Designing an antibody Fv against CyaY

A binder to this face of CyaY, an iron-sulfur cluster assembly protein from Burkholderia cenocepacia, has a mixed surface to cover. Its strands expose aliphatic and aromatic groups among polar and charged side chains, which are costly to take out of water unless they find partners.

Target sequence: MSDTEYLARAEAVLAAVERTVDVANDGDHDIDLERNGSVLTLTFENGSKIIVNLQPPMKEVWIAAKAGGFHYRFIDGEWRDTRTGTEFFSALTDYATQQAGLPITFSA

Starting Fv: VH: QVQLVQSGAEVKKPGASVKVSCKASGYTFTDYAHHWVRQAPGQGLEWMGYIFPIVDLIKYNEKFRGKATMTSDTSASTAYMELSSLRSDDTAVYYCARALDGFIFAAYWGQGTTVTVSS VL: DIVMTQSPSTLSASVGDRVTITCKASQDIVGYLAWYQQKPGKAPKLLISDATYLQSGVPSRFSGSGSGTEFTLTISSLQPDDFATYFCQQYFTIPYTFGQGTKLEIK

Predicted complex (target, then binder):
């Protein structure tokens, strides 16, 4: 995958996360978004955070959450955890739901 | 100007505790994980764990669970590691190090703190 | 735990030599590997991240290669400042283990 293709696909991930949070905040959620370049920070009402950031040297997207640190690569049309194979948006859904205390579902 | 300044050398008796500090400057402390790494005399490097304040994440090498306790004071931009029930084989140089990009691998290192445990 | 095995343990070389240090992982670590240089009495210095990514301020004579289980640090033309101990570290999974080190000595 070229650097240009990686950046396009990885930026689409950040955009999808931002869209989901915006929709959730129209409902029952109060999640603060902060974007600083390639780093997206979600802050939940209880003060806990999730960080989603781009890692161009490895062509990955990373999550840092209370559950741990996770790395994702684009494999067969999806972003997959390089250790477990877990799909990115499904994993983020689990981490964010636990930290928010309310269900929130992320999707591409 | 990333800088990590650790507390001074410590000499302790077996059974005591020690708390090593690591004061950060030149960056936003909470945005990065801080690792602890030890090096026994004439030995290699051994990763002990990291603390990542912004996500309230602490991970230990299981070898050091119960021996080491990592904390931080975000208002003072300082990471701490306490070693309990010290034994002579805890004699080592203890380094703190800031991650390069968020939470993984140590890019910027403190000068090290020598802890000597002897009768 | 992932065991990182470096070879050789000690390497004797002269200024101007090309040297190669190998690090083998006991399992696939993708490319989650860093190389460090350490001089006596000093903290380690990060040279290379992500197996191949040269850190700012590190001379271009240093290079890294490899993926999966086998990784190489190369110094293309050894300088007096390069005599030190070199460590690899995996950061694929906790605990983030180091290799035992390679001492690079002047000959």
């Amino acid at each position: 995958m070229s650097d240009t293709e990686y950046l396009a696909r990885a930026e689409a991930v950040l955009a999808a996360v931002e869209r989901t949070v915006d929709v959730a905040n129209d409902g029952d959620h109060d999640i603060d978004l902060e974007r600083n370049g390639s780093v997206l920070t979600l802050t939940f009402e209880n003060g806990s955070k999730i960080i989603v950031n781009l890692q161009p040297p490895m062509k990955e997207v990373w999550i840092a959450a209370k559950a741990g640190g996770f790395h994702y690569r684009f494999i067969d049309g999806e972003w997959r955890d390089t250790r477990t194979g877990t799909e990115f948006f499904s994993a983020l859904t689990d981490y964010a739901t636990q930290q928010a205390g309310l269900p929130i579902t992320f999707s591409a | 100007q990333v800088q990590l300044v650790q507390s001074g050398a410590e000499v302790k008796k077996p059974g005591a505790s020690v708390k090593v500090s690591c004061k950060a400057s030149g960056y936003t402390f909470t945005d990065y994980a801080h690792h602890w790494v030890r090096q026994a005399p004439g030995q290699g490097l051994e990763w002990m764990g990291y603390i990542f304040p912004i996500v309230d994440l602490i991970k230990y090498n299981e070898k050091f669970r119960g021996k080491a306790t990592m904390t931080s004071d975000t208002s003072a931009s300082t990471a701490y590691m306490e070693l309990s029930s010290l034994r002579s084989d805890d004699t080592a140089v203890y380094y703190c190090a800031r991650a390069l990009d968020g939470f993984i691998f140590a890019a910027y290192w403190g000068q090290g703190t020598t802890v000597t445990v002897s009768s | 735990d992932i065991v990182m095995t470096q070879s050789p343990s000690t390497l004797s070389a002269s200024v101007g030599d090309r040297v190669t240090i190998t690090c083998k992982a006991s399992q696939d670590i993708v490319g989650y590997l860093a190389w460090y240089q350490q001089k006596p009495g000093k903290a380690p210095k990060l040279l290379i991240s992500d197996a191949t990514y040269l850190q700012s301020g590190v001379p271009s004579r240093f290079s890294g290669s490899g993926s999966g289980t086998e990784f190489t640090l190369t110094i293309s033309s050894l300088q007096p400042d390069d005599f030190a101990t070199y460590f690899c570290q995996q950061y694929f999974t906790i605990p983030y283990t180091f290799g035992q080190g390679t001492k690079l000595e002047i000959k």

All structures and binding outcomes here come from computation, not measurement. Binder residues are marked HC or LC for heavy or light chain, and unmarked residues belong to CyaY. Numbering is sequential along each chain and follows no antibody scheme. Each candidate is built from and compared with the reference, the best design so far.

1. Problem: Can you tell whether HC Gly102→Phe affects binding? Solution: It seems to: predicted binding improves. Glycine at this CDR-H3 position makes no lasting contact, whereas phenylalanine lies against Ile51, Asn53, Trp62 and Ala64. Covering this largely nonpolar patch plausibly helps, and the candidate becomes the reference.

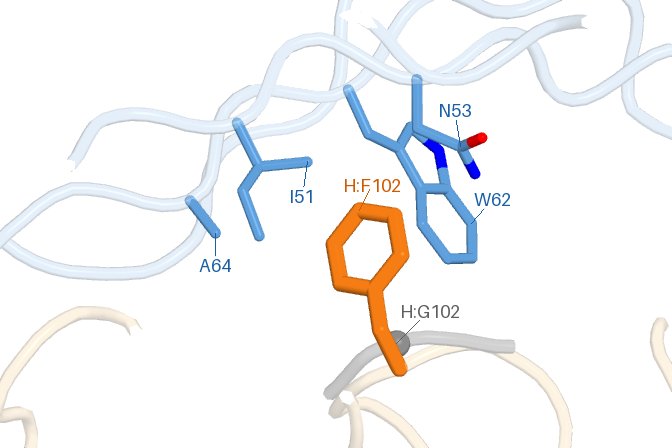
HC Gly102→Phe beside Ile51, Asn53, Trp62 and Ala64, with the old side chain gray, the new one orange and target residues blue. Only one of the repeated predictions is pictured each time, with dashes for its possible hydrogen bonds; the text follows the consensus of the predictions, so the two can differ.

2. Problem: Does HC Ile104→Asp make the association less stable? Solution: No, the modelled association becomes far more stable. Both CDR-H3 side chains touch Trp62 and His71, but aspartate adds a hydrogen bond to the histidine, suggesting that this spot suits a polar group. The substitution is carried forward.

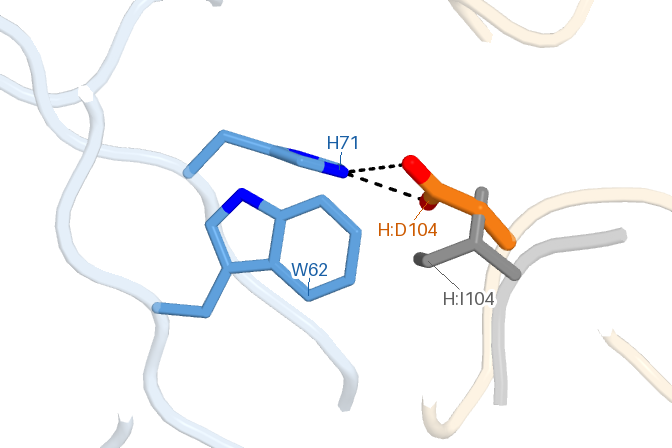
HC Ile104→Asp beside Trp62 and His71.

3. Problem: Is LC Thr93→Asp expected to increase affinity? Solution: No; little change is expected. Threonine in CDR-L3 has no steady partner, and aspartate only grazes Arg83. Elsewhere, HC Asp104 loses its hydrogen bond to His71, so that bond alone may not explain the previous gain. The reference stays.

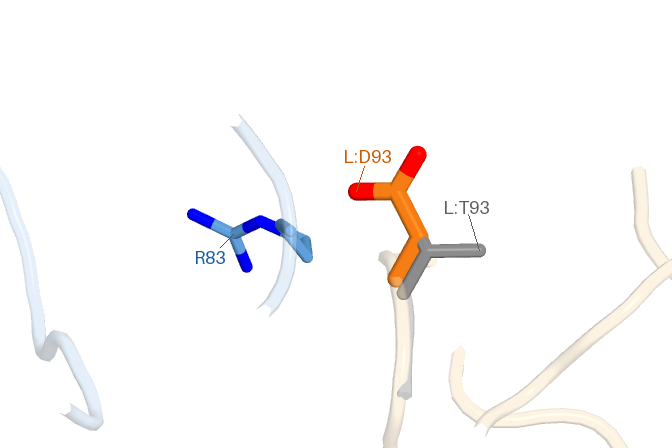
LC Thr93→Asp beside Arg83.

4. Problem: Does LC Gly31→Glu/Thr93→Asp affect binding? Solution: It seems to: predicted binding improves slightly. Neither old residue holds a steady contact. Now the CDR-L1 glutamate forms a salt bridge with Arg73, and the aspartate forms another with Arg83. Since the aspartate alone makes no difference, the glutamate is the likelier contributor. Both enter the reference.

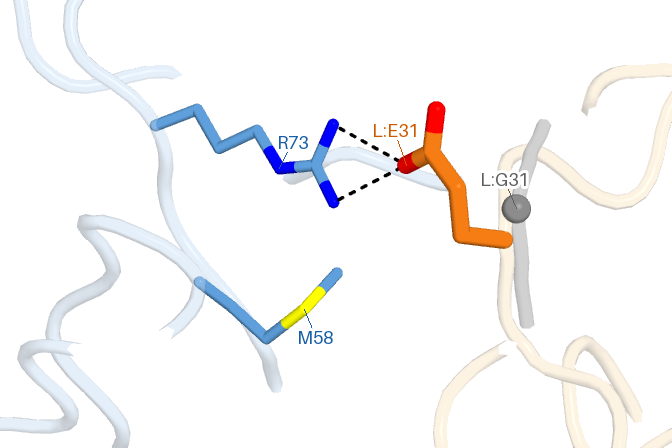
LC Gly31→Glu beside Met58 and Arg73.

5. Problem: Does HC Ile54→Leu destabilize the complex? Solution: No, computed stability is about the same. Either isomer at this CDR-H2 position rests against Lys49 and Ile51, so the placement of the branch appears unimportant. The reference keeps isoleucine.

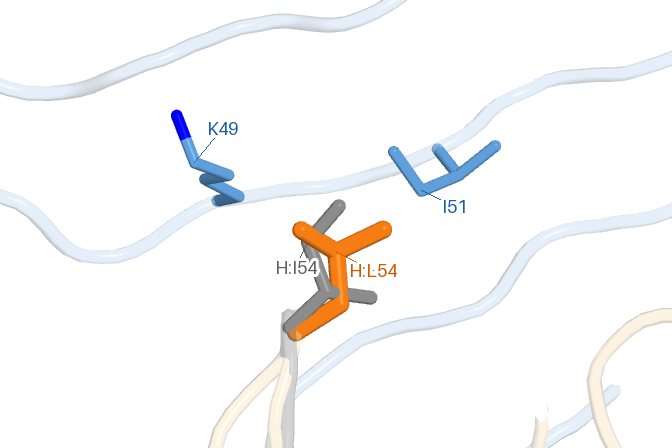
HC Ile54→Leu beside Lys49 and Ile51.

6. Problem: Should LC Asp93→Thr raise affinity? Solution: No; no real change is expected. Threonine gives up the salt bridge but here touches Arg83 and hydrogen-bonds to it, which may be compensation enough. This again points to LC Glu31 for the small gain in candidate 4. The aspartate stays.

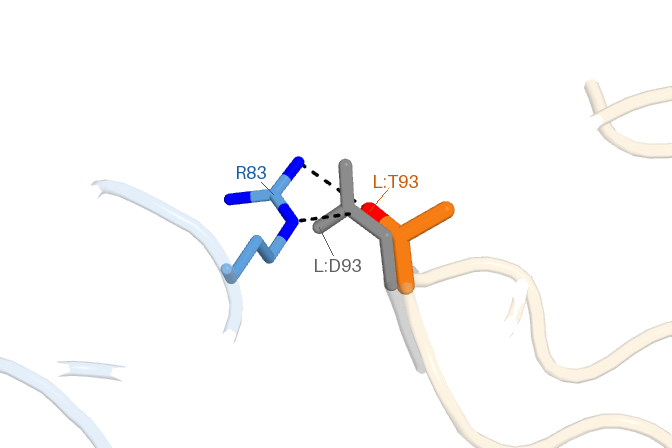
LC Asp93→Thr beside Arg83.

7. Problem: Can you tell whether HC Ile54→Trp alters binding? Solution: It doesn't appear to in the prediction. The much larger indole meets the same Lys49 and Ile51 as isoleucine, so the position seems to accept bulk without rewarding it. The reference is unchanged.

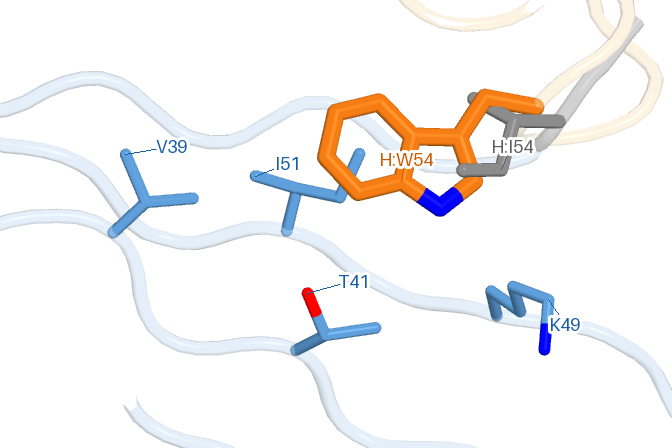
HC Ile54→Trp beside Val39, Thr41, Lys49 and Ile51.

8. Problem: Does HC Phe102→Gly make the association less stable? Solution: No, predicted stability is about the same. This is surprising after candidate 1, because glycine gives up the ring's contacts with Val39, Ile51, Asn53 and Trp62. HC Asp101 settles against Gln55 and Trp62 and may compensate, but the contacts do not fully explain the discrepancy. Phenylalanine is retained.

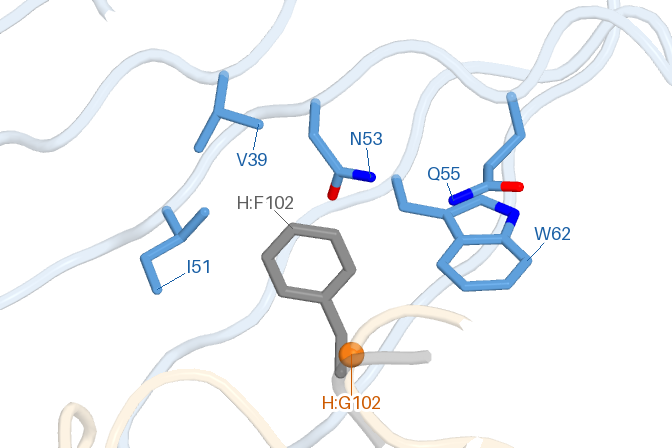
HC Phe102→Gly beside Val39, Ile51, Asn53, Gln55 and Trp62.

9. Problem: Is HC Asp104→Ser expected to increase affinity? Solution: No; a decrease is expected. Both residues touch only Trp62 here, so their own contacts offer no explanation. Elsewhere, HC Asp101 loses its hydrogen bond to Gln55 and HC Phe102 leaves Ile51. The carboxylate may help position the loop in a way a hydroxyl cannot, and the reference keeps it.

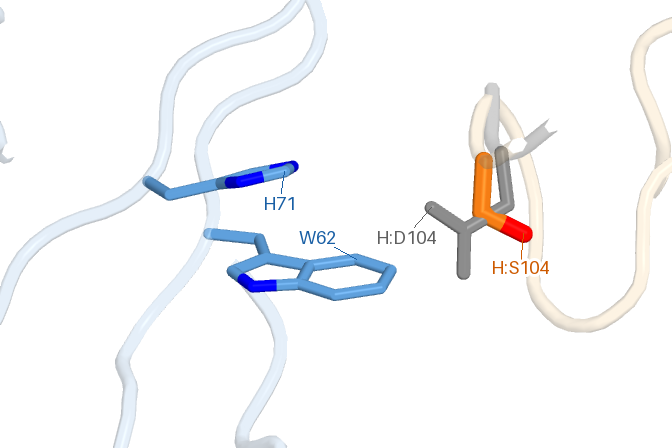
HC Asp104→Ser beside Trp62 and His71.

10. Problem: Does HC Asp101→Val/Phe103→Tyr affect binding? Solution: It seems to: predicted binding weakens. In CDR-H3, valine trades a hydrogen bond with Gln55 for contact with Trp62. Tyrosine keeps phenylalanine's contacts with Trp62, Ala64, Gly69 and His71 and hydrogen-bonds to the backbone of Ile63 and Phe70. Such bonds do not always repay the cost of removing a hydroxyl from water, but neither substitution can be blamed individually. Both are dropped.

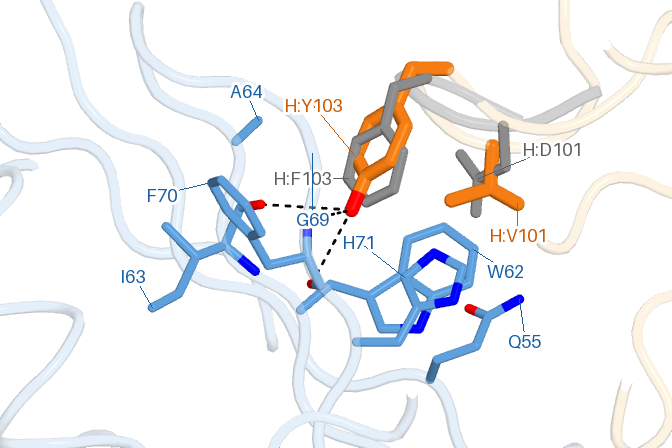
HC Asp101→Val/Phe103→Tyr beside Gln55, Trp62, Ile63, Phe70 and His71.

11. Problem: Does LC Tyr32→Lys destabilize the complex? Solution: Yes, the modelled complex becomes less stable. The CDR-L1 tyrosine lies against His71 and hydrogen-bonds to Glu60 and Thr82. Lysine makes a salt bridge with Glu60 but brings its positive charge close to Arg73. Repulsion and the loss of the ring probably outweigh the new pairing, and tyrosine stays.

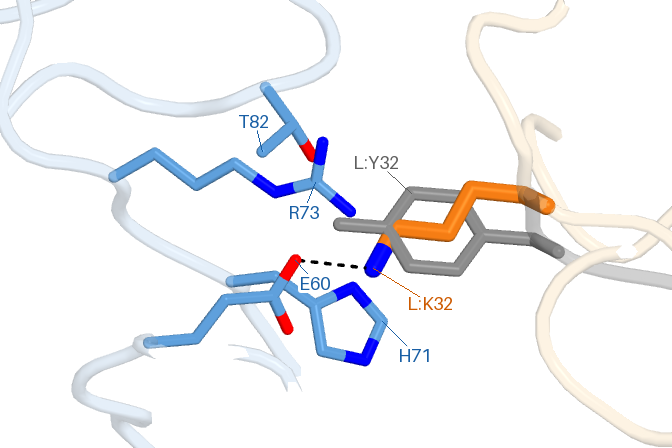
LC Tyr32→Lys beside Glu60, His71, Arg73 and Thr82.

12. Problem: Should HC Val55→Trp raise affinity? Solution: No; a large decrease is expected. The CDR-H2 valine nestles among Lys49, Ile51, Ala64 and Ala65. Tryptophan reaches Lys66 and hydrogen-bonds to the Lys49 backbone, but loses Ile51. The binder shifts, and the salt bridge from HC Asp56 to Lys66 disappears. The indole seems too large for this space and is not kept.

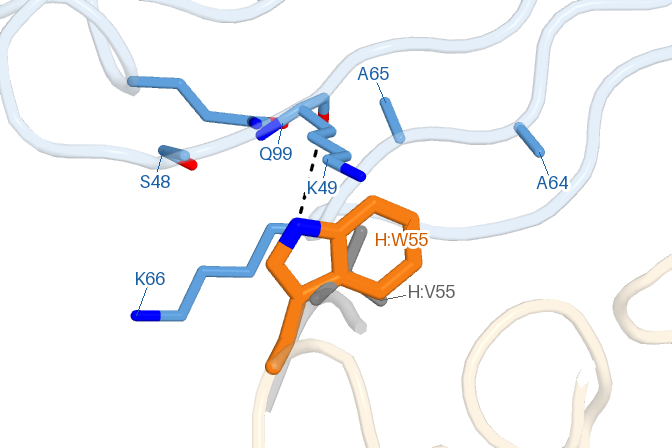
HC Val55→Trp beside Lys49, Ala64, Ala65 and Lys66, with the old binder overlaid on the new pose.

13. Problem: Can you tell whether HC Val55→Leu/LC Phe92→Glu alters binding? Solution: It seems to: predicted binding weakens greatly. Leucine, like tryptophan, loses valine's contact with Ile51. In CDR-L3, glutamate touches Arg83 as phenylalanine does and adds a salt bridge and a backbone hydrogen bond. A poor fit for leucine would agree with candidate 12, but removing the aromatic ring could also be costly. Neither is adopted.

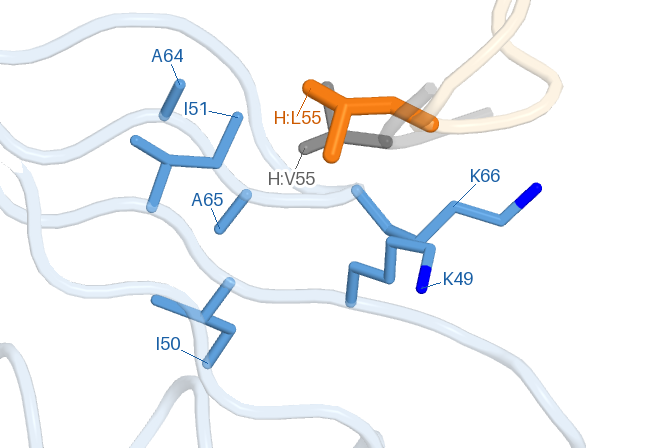
HC Val55→Leu beside Lys49, Ile51, Ala64 and Ala65.

14. Problem: Does HC Asp56→Gly/LC Glu31→Asp make the association less stable? Solution: No, computed stability is about the same. Glycine in CDR-H2 gives up the salt bridge to Lys66 and merely brushes it, while the shorter LC acid still pairs with Arg73. Unless the two effects cancel, the Lys66 bridge seems to contribute little. The reference stands.

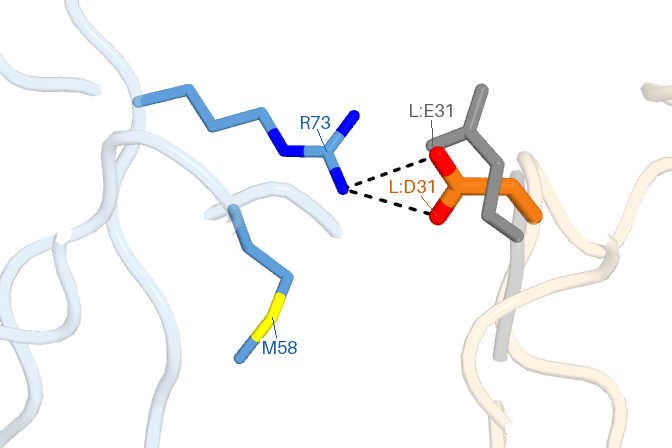
LC Glu31→Asp beside Met58 and Arg73.

15. Problem: Is HC Asp101→Gln expected to increase affinity? Solution: No; essentially no change is expected. Glutamine preserves aspartate's hydrogen bond to Gln55, suggesting that this neutral partner does not call for a charge. The reference keeps aspartate.

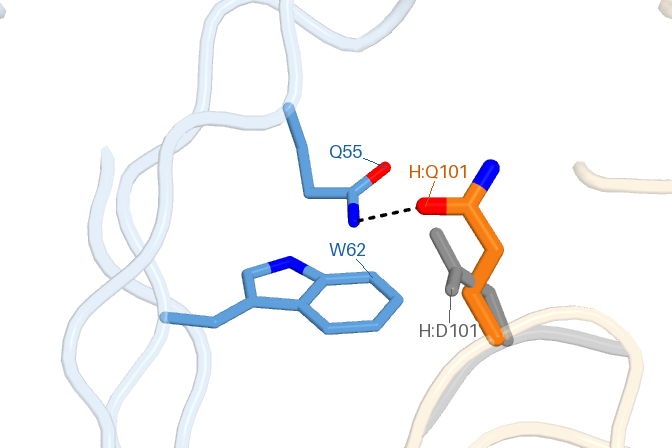
HC Asp101→Gln beside Gln55 and Trp62.

16. Problem: Does HC Asp104→Ile/LC Asp93→Thr affect binding? Solution: It seems to: predicted binding weakens sharply. Threonine swaps the Arg83 salt bridge for a hydrogen bond, which is harmless in candidate 6, so isoleucine is the probable cause. It still touches Trp62, but, as with serine, HC Asp101 loses its hydrogen bond to Gln55. Both aspartates stay.

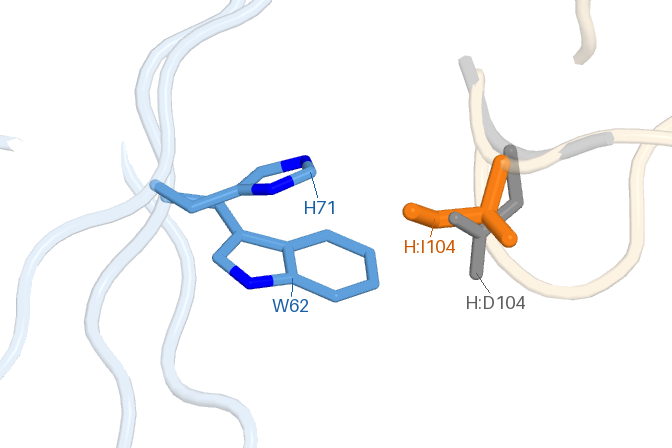
HC Asp104→Ile beside Trp62 and His71.

The best design overall is candidate 4, which carries HC Gly102→Phe/Ile104→Asp and LC Gly31→Glu/Thr93→Asp. It is predicted to bind far better than the starting Fv, and its interface is modelled with confidence.

Final Fv: VH: QVQLVQSGAEVKKPGASVKVSCKASGYTFTDYAHHWVRQAPGQGLEWMGYIFPIVDLIKYNEKFRGKATMTSDTSASTAYMELSSLRSDDTAVYYCARALDFFDFAAYWGQGTTVTVSS VL: DIVMTQSPSTLSASVGDRVTITCKASQDIVEYLAWYQQKPGKAPKLLISDATYLQSGVPSRFSGSGSGTEFTLTISSLQPDDFATYFCQQYFDIPYTFGQGTKLEIK

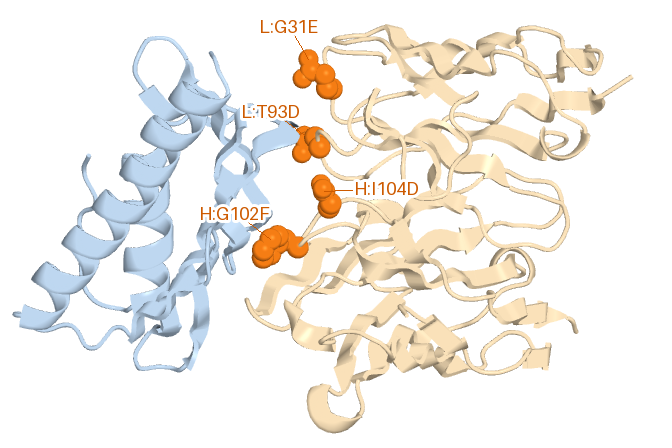
The final complex, with CyaY pale blue, the binder pale orange and side chains that differ from the start as orange spheres.

Against this target, the predictions most clearly favor aspartate at HC 104 beside Trp62, a compact valine at HC 55 against Ile51 and Ala64, and tyrosine at LC 32 by Glu60 and His71. HC Phe103 makes broad contact across the strands, though it is never varied alone. Phenylalanine at HC 102 helps in one setting and is dispensable in another, and an acid at LC 31 facing Arg73 seems to add a little.

There is latitude among the hydrophobic residues tried at HC 54 and the polar ones at HC 101 and LC 93. The predictions disfavor isoleucine or serine at HC 104, bulk at HC 55 and lysine at LC 32 near Arg73. They also disfavor the pairs HC Asp101→Val/Phe103→Tyr and HC Val55→Leu/LC Phe92→Glu, despite the new polar bonds each one forms.